# Side-chain swaps in a minibinder against Gp46

The target is Gp46 from Naesvirus, or possibly one domain of it.

Target sequence: MTMNETISAVIDASAPRDVGKRFRVNEISPLVLSGYMLRLVAALKGAEYETLVSELREARADTENPDAALNVVLRTLSGSDPAAVHALVTDLLTHVDIAADPRHPEGFRPLLPTDIRELKTLGDVLIALVVLNLGE

Starting binder sequence: SAELFKELKKFAKLHVKAMRKLGMPGAEDRAKLVKENFGDDDDDEDIDEVDIDTEEDALLEAKKLLKLFRKIMN

Here is the predicted structure of the unmutated complex.
């Protein structure tokens, strides 16, 4: 029997219709994650990936604008192939759990499509997932 | 940068090779995606020389690809 430990990170939603919800983003196996990264590059048509990386690096360094990284992500998703983005985001969100009841902050369950009410929340969750899996 | 994209293309093809060897669903759809978005070139000899016979081999190549992505992010 092989014991596996999964690394995760938790964020709290701050956007108005999602306040009180907690999201747990989970480690993705390297083989699955590398597939997601290739699909992202494909959806951005190659050249836009280098621009995205540069903009995201600058945005993460910008302490005067804490939403800069979120804005880069949202702009990039809006400018990409909509069908490819939808499929990729749907698959990425399968690695996210939610504790929707603030009275039970450790009561995580798999995320449902209707759990996220705000675009800012979606962006924050996706950034947290990326940071956990590609950070450091 | 053109050099980083060339390395990304190489590892994308190795990723497809790994999926095929492991019998993963969607390997051929992934192969088509890689061909359409990263190009089809004649320098596949380096890809053919890499042995991917086990899940551990495939994970090693996936980790190399992710290391490239992390390098770009940092």
């Amino acid at each position: 029997m092989t014991m596996n430990e999964t690394i995760s990170a938790v964020i709290d939603a701050s956007a108005p219709r999602d306040v009180g919800k907690r999201f747990r983003v989970n480690e993705i196996s390297p083989l699955v994650l590398s597939g997601y990264m290739l699909r992202l590059v494909a959806a951005l048509k190659g050249a836009e990936y280098e621009t995205l990386v540069s903009e995201l690096r600058e945005a993460r360094a910008d302490t005067e604008n804490p939403d800069a990284a979120l804005n880069v992500v949202l702009r990039t998703l809006s400018g990409s192939d909509p069908a490819a983005v939808h499929a990729l985001v749907t698959d990425l969100l399968t690695h996210v759990d939610i504790a929707a009841d603030p009275r039970h902050p450790e009561g995580f369950r798999p995320l449902l499509p209707t759990d996220i009410r705000e675009l800012k929340t979606l962006g924050d969750v996706l950034i947290a997932l990326v940071v956990l899996n590609l950070g450091e | 940068s053109a050099e980083l994209f060339k390395e990304l293309k190489k590892f994308a093809k190795l990723h497809v090779k790994a999926m095929r060897k492991l019998g993963m669903p969607g390997a051929e759809d992934r192969a088509k995606l890689v061909k359409e978005n990263f190009g089809d070139d004649d320098d596949d000899e380096d890809i053919d020389e890499v042995d991917i016979d086990t899940e551990e081999d495939a994970l090693l190549e996936a980790k190399k690809l992710l290391k490239l992505f992390r390098k770009i992010m940092n």

All structures and binding effects described here are model predictions, not experimental findings.

## Contacts from Pro30 to Val41

The first candidate carries H15M and A62Q. Binder His15, in helix 1, hydrogen-bonds to target Ser34 and lies against Leu38, while Ala62, in helix 4, touches target Pro30 and Leu31. Applied to the starting design, the swaps are predicted to disfavor binding strongly, and no reliable complex emerges. Methionine cannot reproduce the histidine's hydrogen bond, which may matter, but the two effects cannot be separated. The starting design remains the template, the best design so far and the basis for the next candidate.

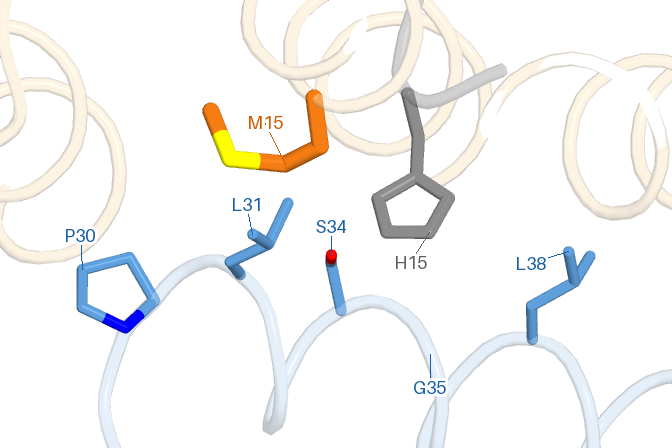
H15M is shown near target Leu31, Ser34 and Leu38, with the old side chain gray, the new one orange and target residues blue. In every panel, a dashed line is a polar contact in that particular model; some don't hold up in repeat predictions, and the text doesn't count them.

L59Q replaces a helix 4 leucine that rests on target Pro30. Assuming the binder acquires this swap, the modelled complex is more stable, and the candidate becomes the template. Gln59 lies against target Leu31 and hydrogen-bonds to its backbone, a polar contact unavailable to leucine and a plausible source of the gain.

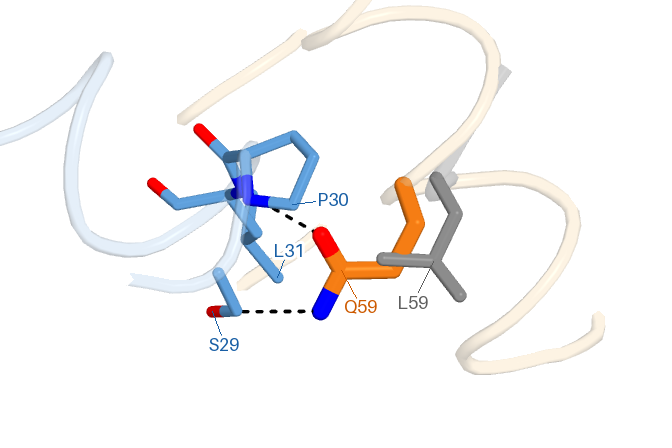
L59Q is shown with target Ser29, Pro30 and Leu31.

L8Q and A12S alter helix 1, where Leu8 touches target Val41 and Tyr49, and Ala12 touches Leu38. The pair severely impairs predicted binding and is discarded. No dependable arrangement is found for the complex, perhaps because both swaps present polar groups to a largely hydrophobic surface.

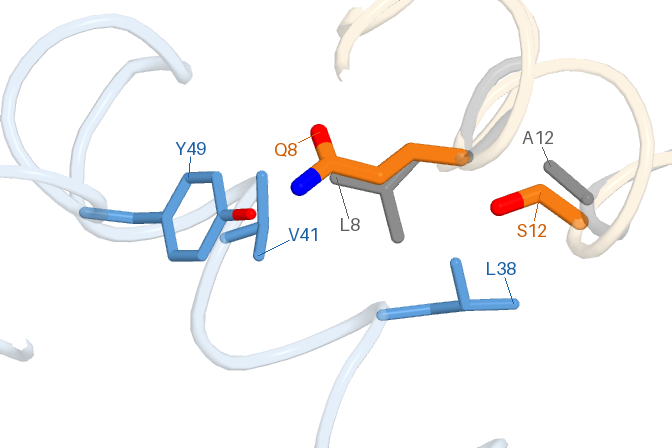
L8Q and A12S are laid onto the earlier design's pose beside target Leu38, Val41 and Tyr49.

## Helix 4 and its neighbors

I72L and M73L lie near the binder's C terminus. Ile72 touches target Val53 and makes a backbone hydrogen bond to Arg57, while Met73 meets Leu56. If the binder undergoes both swaps, the complex is expected to form more readily, so both enter the template. Leu72 retains Val53 without the hydrogen bond, and Leu73 contacts target Leu134 instead of Leu56. A better hydrophobic fit may be responsible, though neither swap is tested alone.

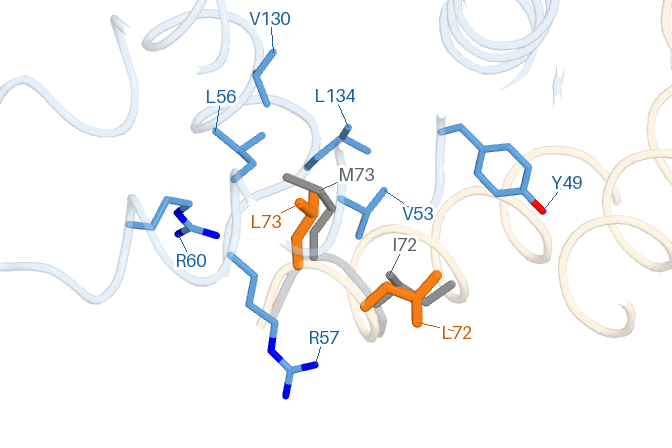
M73L and I72L are shown among target Val53, Leu56, Arg57 and Leu134.

The next candidate combines L33I, at a helix 2 residue touching target Ala42, with F69R, at a helix 4 residue touching Met37. Applied to the template, these swaps weigh heavily against predicted binding and are dropped. The binder can no longer be placed reliably. A charge where an aromatic ring met methionine is the likelier problem, although the β-branched isoleucine could also strain its helix.

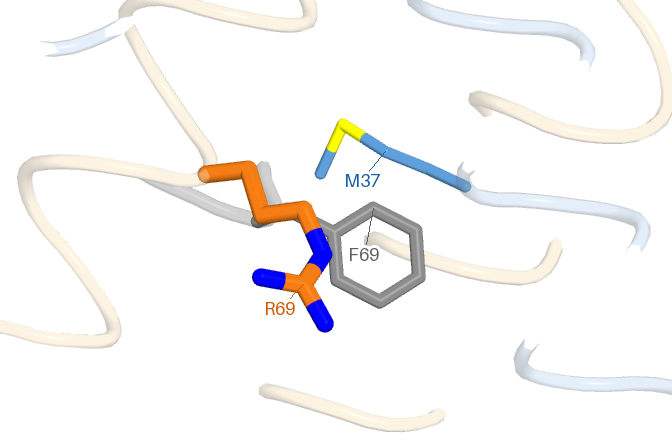
F69R is shown beside target Met37.

A62Y and K63N change adjacent helix 4 residues, both in contact with target Pro30, with Ala62 also reaching Leu31. With these swaps, the complex is predicted to be far less stable, and the template stands. No trustworthy structure shows why. Asparagine is shorter than lysine and less suited to a helix, but this candidate alone cannot distinguish its effect from that of the tyrosine.

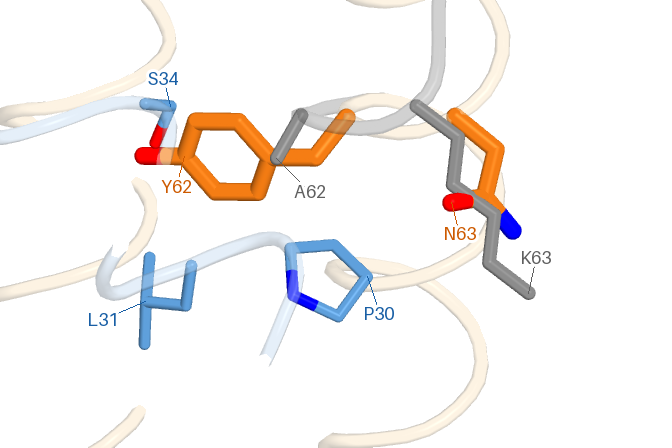
A62Y and K63N are shown with target Pro30, Leu31 and Ser34.

## Helices 1 and 2

L22V shortens a helix 1 residue that only grazes target Leu31. The swap hardly moves predicted binding and is not retained. Val22 remains just as marginal, which probably explains the indifference. Elsewhere, binder His15 gains contact with target Leu31 and Arg30 with Gly35, while Gln59 loses its packing against Leu31.

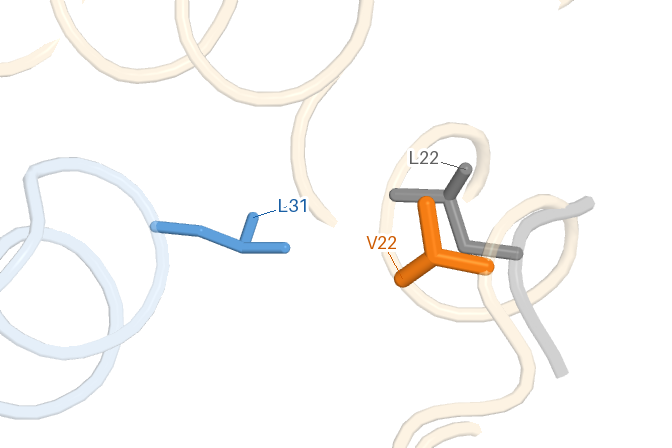
L22V is shown near target Leu31.

F11Q changes a helix 1 residue that brushes target Leu38, and its partner A62P replaces the alanine against Pro30 and Leu31. If the binder undergoes both, the complex is expected to form much less readily, so neither is kept. No credible bound structure results. Proline is the natural suspect, since it lacks the backbone NH needed within helix 4, whereas Phe11 has little target contact to lose.

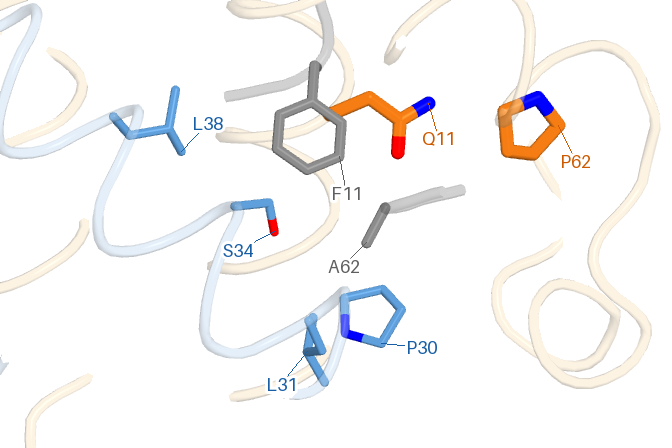
A62P and F11Q are laid onto the earlier design's pose near target Pro30, Leu31 and Leu38.

L33F and N37H enlarge two helix 2 residues that both touch target Ala42. Applied to the template, they disfavor binding in the prediction and are set aside. Both rings still meet Ala42, and Phe33 also reaches target Arg39. These contacts do not explain the decline, though the added bulk may fit poorly.

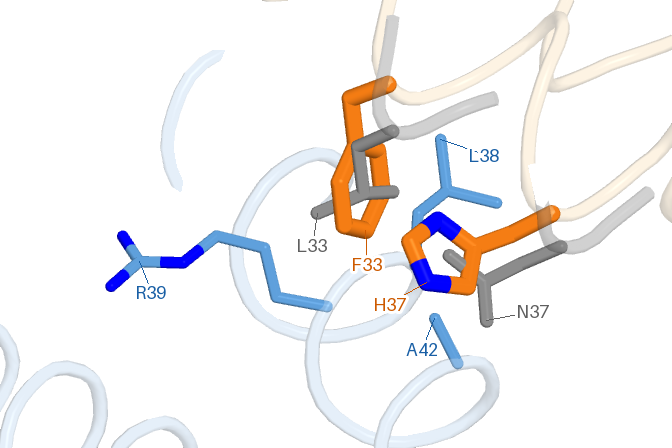
L33F and N37H are shown with target Leu38, Arg39 and Ala42.

F11R and H15N return to helix 1, where Phe11 skims target Leu38 and His15 now rests against it. Assuming the binder acquires both, the computed complex is more stable, and this candidate becomes the template. Arg11 makes no persistent target contact, but Asn15 hydrogen-bonds to Ser34. Binder Arg30 now bonds to the backbone of target Leu31 and no longer sits close to the like charge of Arg39. Arg30 and Leu33 also gain contact with Leu38, while Ala12 loses it. The improved polar pairing probably helps, though neither swap can claim it alone.

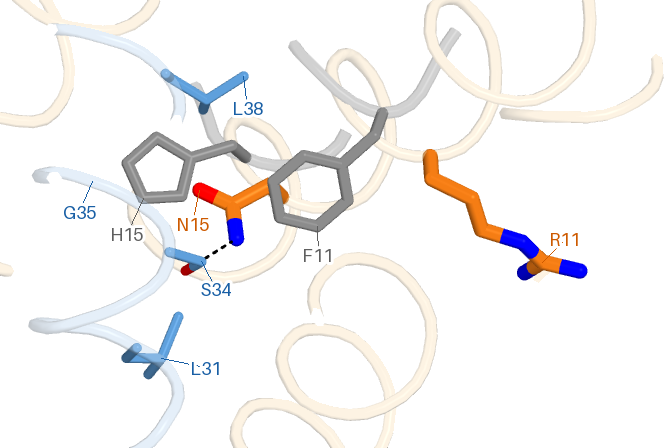
H15N and F11R are shown near target Leu31, Ser34 and Leu38.

## Around target Leu31, Ser34 and Leu38

R30G removes the helix 2 side chain that bonds to the Leu31 backbone and lies along Leu38. It comes with A58R, at a helix 4 position only lightly touching target Leu31. Together they sharply impair predicted binding and are rejected. The model finds no convincing complex. Glycine would forfeit the arginine's contacts and could loosen the helix, while Arg58 might add crowding.

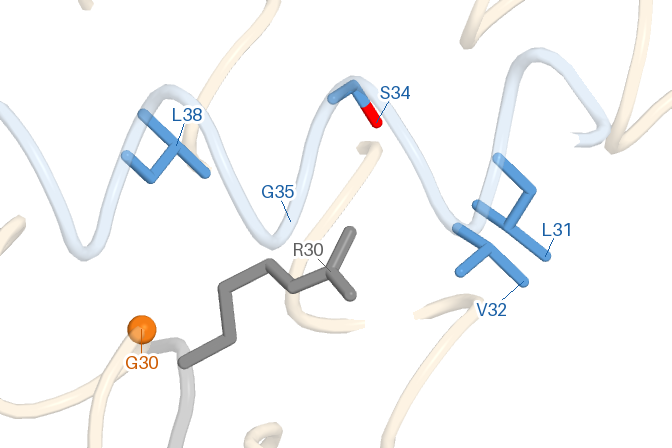
R30G is shown with target Leu31, Ser34, Gly35 and Leu38.

L22V and A62Y now appear together, at the leucine bordering target Leu31 and the alanine against Pro30 and Leu31. With both, the complex is expected to form more readily, and they join the template. Val22 has no lasting target contact, while Tyr62 retains Pro30 and Leu31. Binder Arg30 adds a hydrogen bond to target Ser34 and Leu8 gains contact with Val41, although Gln59 lets go of Leu31.

Because L22V was neutral on an earlier template, the tyrosine's broad ring is the likelier contributor. The earlier failure of A62Y may therefore reflect K63N or the different background.

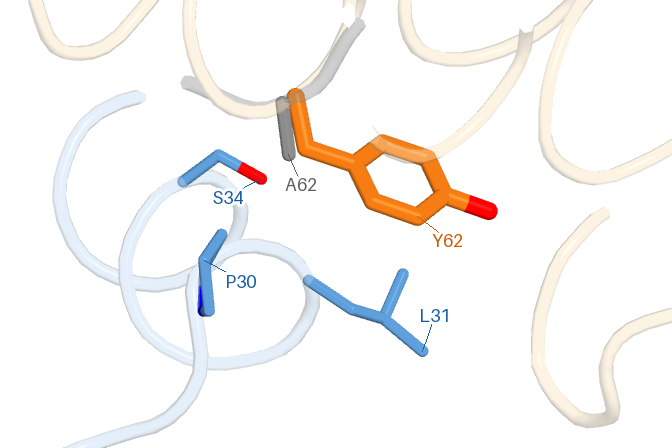
A62Y is shown against target Pro30, Leu31 and Ser34.

L66M and F69W alter the hydrophobic face of helix 4. Leu66 touches target Pro30, Leu33 and Ser34, and Phe69 touches Met37, Val41 and Tyr49. Applied to the template, the pair is predicted to disfavor binding and is not adopted. Both new residues keep those partners, and Trp69 adds Leu38. However, binder Asn15 loses its bond to Ser34, Arg30 leaves Leu38 and Leu8 leaves Val41. Despite fresh contacts from binder Glu36 and Asn37, the larger ring may displace a better arrangement.

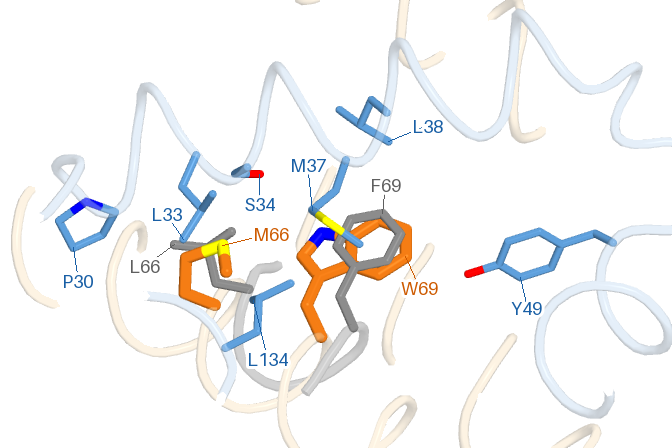
F69W and L66M are shown among target Pro30, Leu33, Met37, Leu38 and Tyr49.

N15T and R30M replace the binder residues that hydrogen-bond to target Ser34, of which Arg30 also engages the Leu31 backbone and Leu38. Assuming the binder acquires them, the modelled complex is far less stable, and the template is unchanged. Thr15 merely brushes Leu38, while Met30 lies along Gly35, Leu38 and Arg39. The hydrogen bonds from both positions vanish, and nonpolar contact apparently cannot compensate.

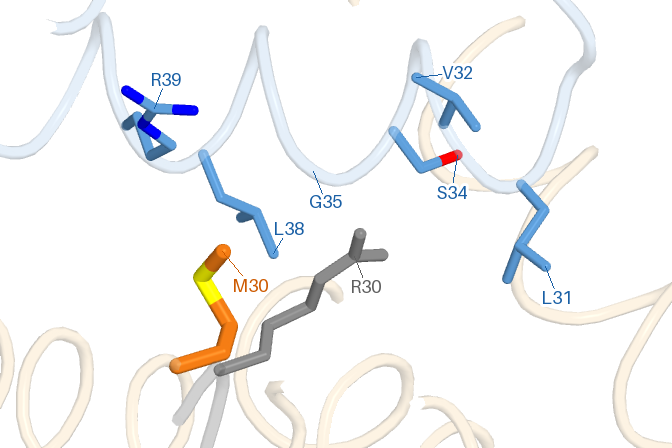
R30M is shown with target Leu31, Ser34, Gly35, Leu38 and Arg39.

S1N changes the N-terminal residue, which grazes target Glu50, while R30L replaces the arginine engaging Leu31, Ser34 and Leu38. This pair greatly weakens predicted binding and is not carried forward. Asn1 makes only glancing contacts, and Leu30 keeps Leu38 alone. Binder Asn15 also loses its bond to Ser34, and Leu33 loses target Leu38 and Arg39, despite new contacts along helix 1. Arg30 thus appears to organize this region, although every replacement of it comes with a second swap.

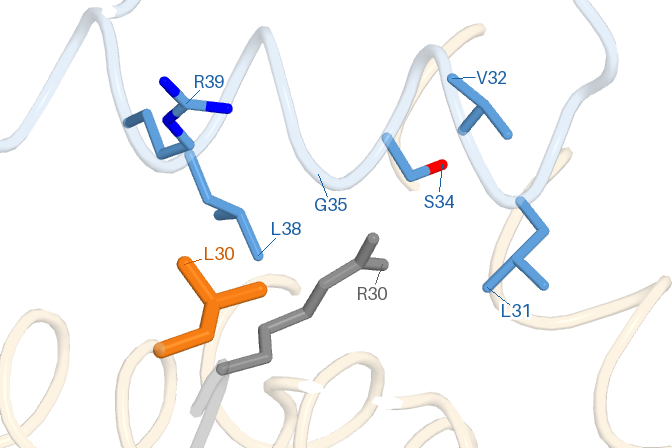
R30L is shown with target Leu31, Ser34, Leu38 and Arg39.

## The edge at target Tyr49 and Arg57

L72D puts an acid in place of a helix 4 leucine that touches target Tyr49 and Val53 and makes a backbone hydrogen bond to Arg57. If the binder undergoes this swap, the complex is expected to form more readily, and the candidate becomes the template. Asp72 preserves those contacts and adds a hydrogen bond to Tyr49. That bond is the likely benefit, perhaps helped by the positive charge of nearby Arg57.

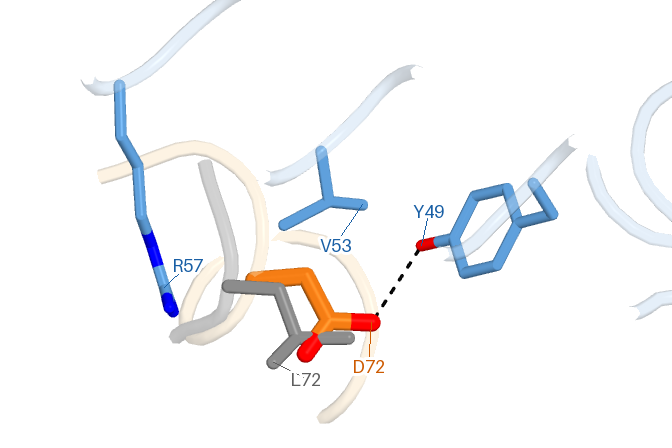
L72D is shown with target Tyr49, Val53 and Arg57.

## What Gp46 asks of a binder

This last candidate is the best overall, with a confidently modelled interface and far better predicted binding than the start. It differs from the starting design by F11R, H15N, L22V, L59Q, A62Y, I72D and M73L.

Final binder sequence: SAELFKELKKRAKLNVKAMRKVGMPGAEDRAKLVKENFGDDDDDEDIDEVDIDTEEDAQLEYKKLLKLFRKDLN

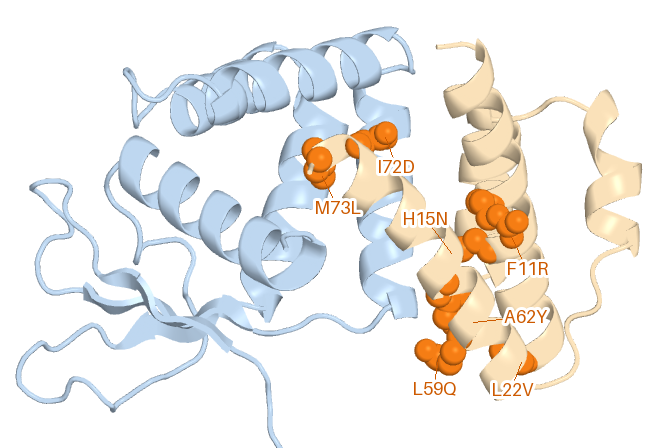
The final complex is shown with the target pale blue, the binder pale orange and side chains that differ from the start as orange spheres.

The predictions favor hydrophobic coverage of the target helix running from Pro30 to Ala42. Binder Tyr62 and Leu66, with Lys63 alongside, cover the Pro30 end. Leu8, Ala12, Leu33, Phe38, Leu65 and Phe69 supply nonpolar contact across target Met37, Leu38, Val41 and Ala42.

Within this surface, they favor precisely placed polar groups: Asn15 and Arg30 for target Ser34, with Arg30 also reaching the Leu31 backbone. At the edge, aspartate at binder position 72 suits target Tyr49, while the surrounding C-terminal residues hydrogen-bond to Arg57, Arg60, Asn133 and Leu134. Positions 11, 22 and 59 end up with no steady target contact.

The predictions argue against removing Arg30, introducing polar residues at 8 and 12, placing a charge at 69, putting proline in helix 4, or adding bulk at 33, 37 or 69. Because these warnings come from paired swaps, each is less certain for any single position.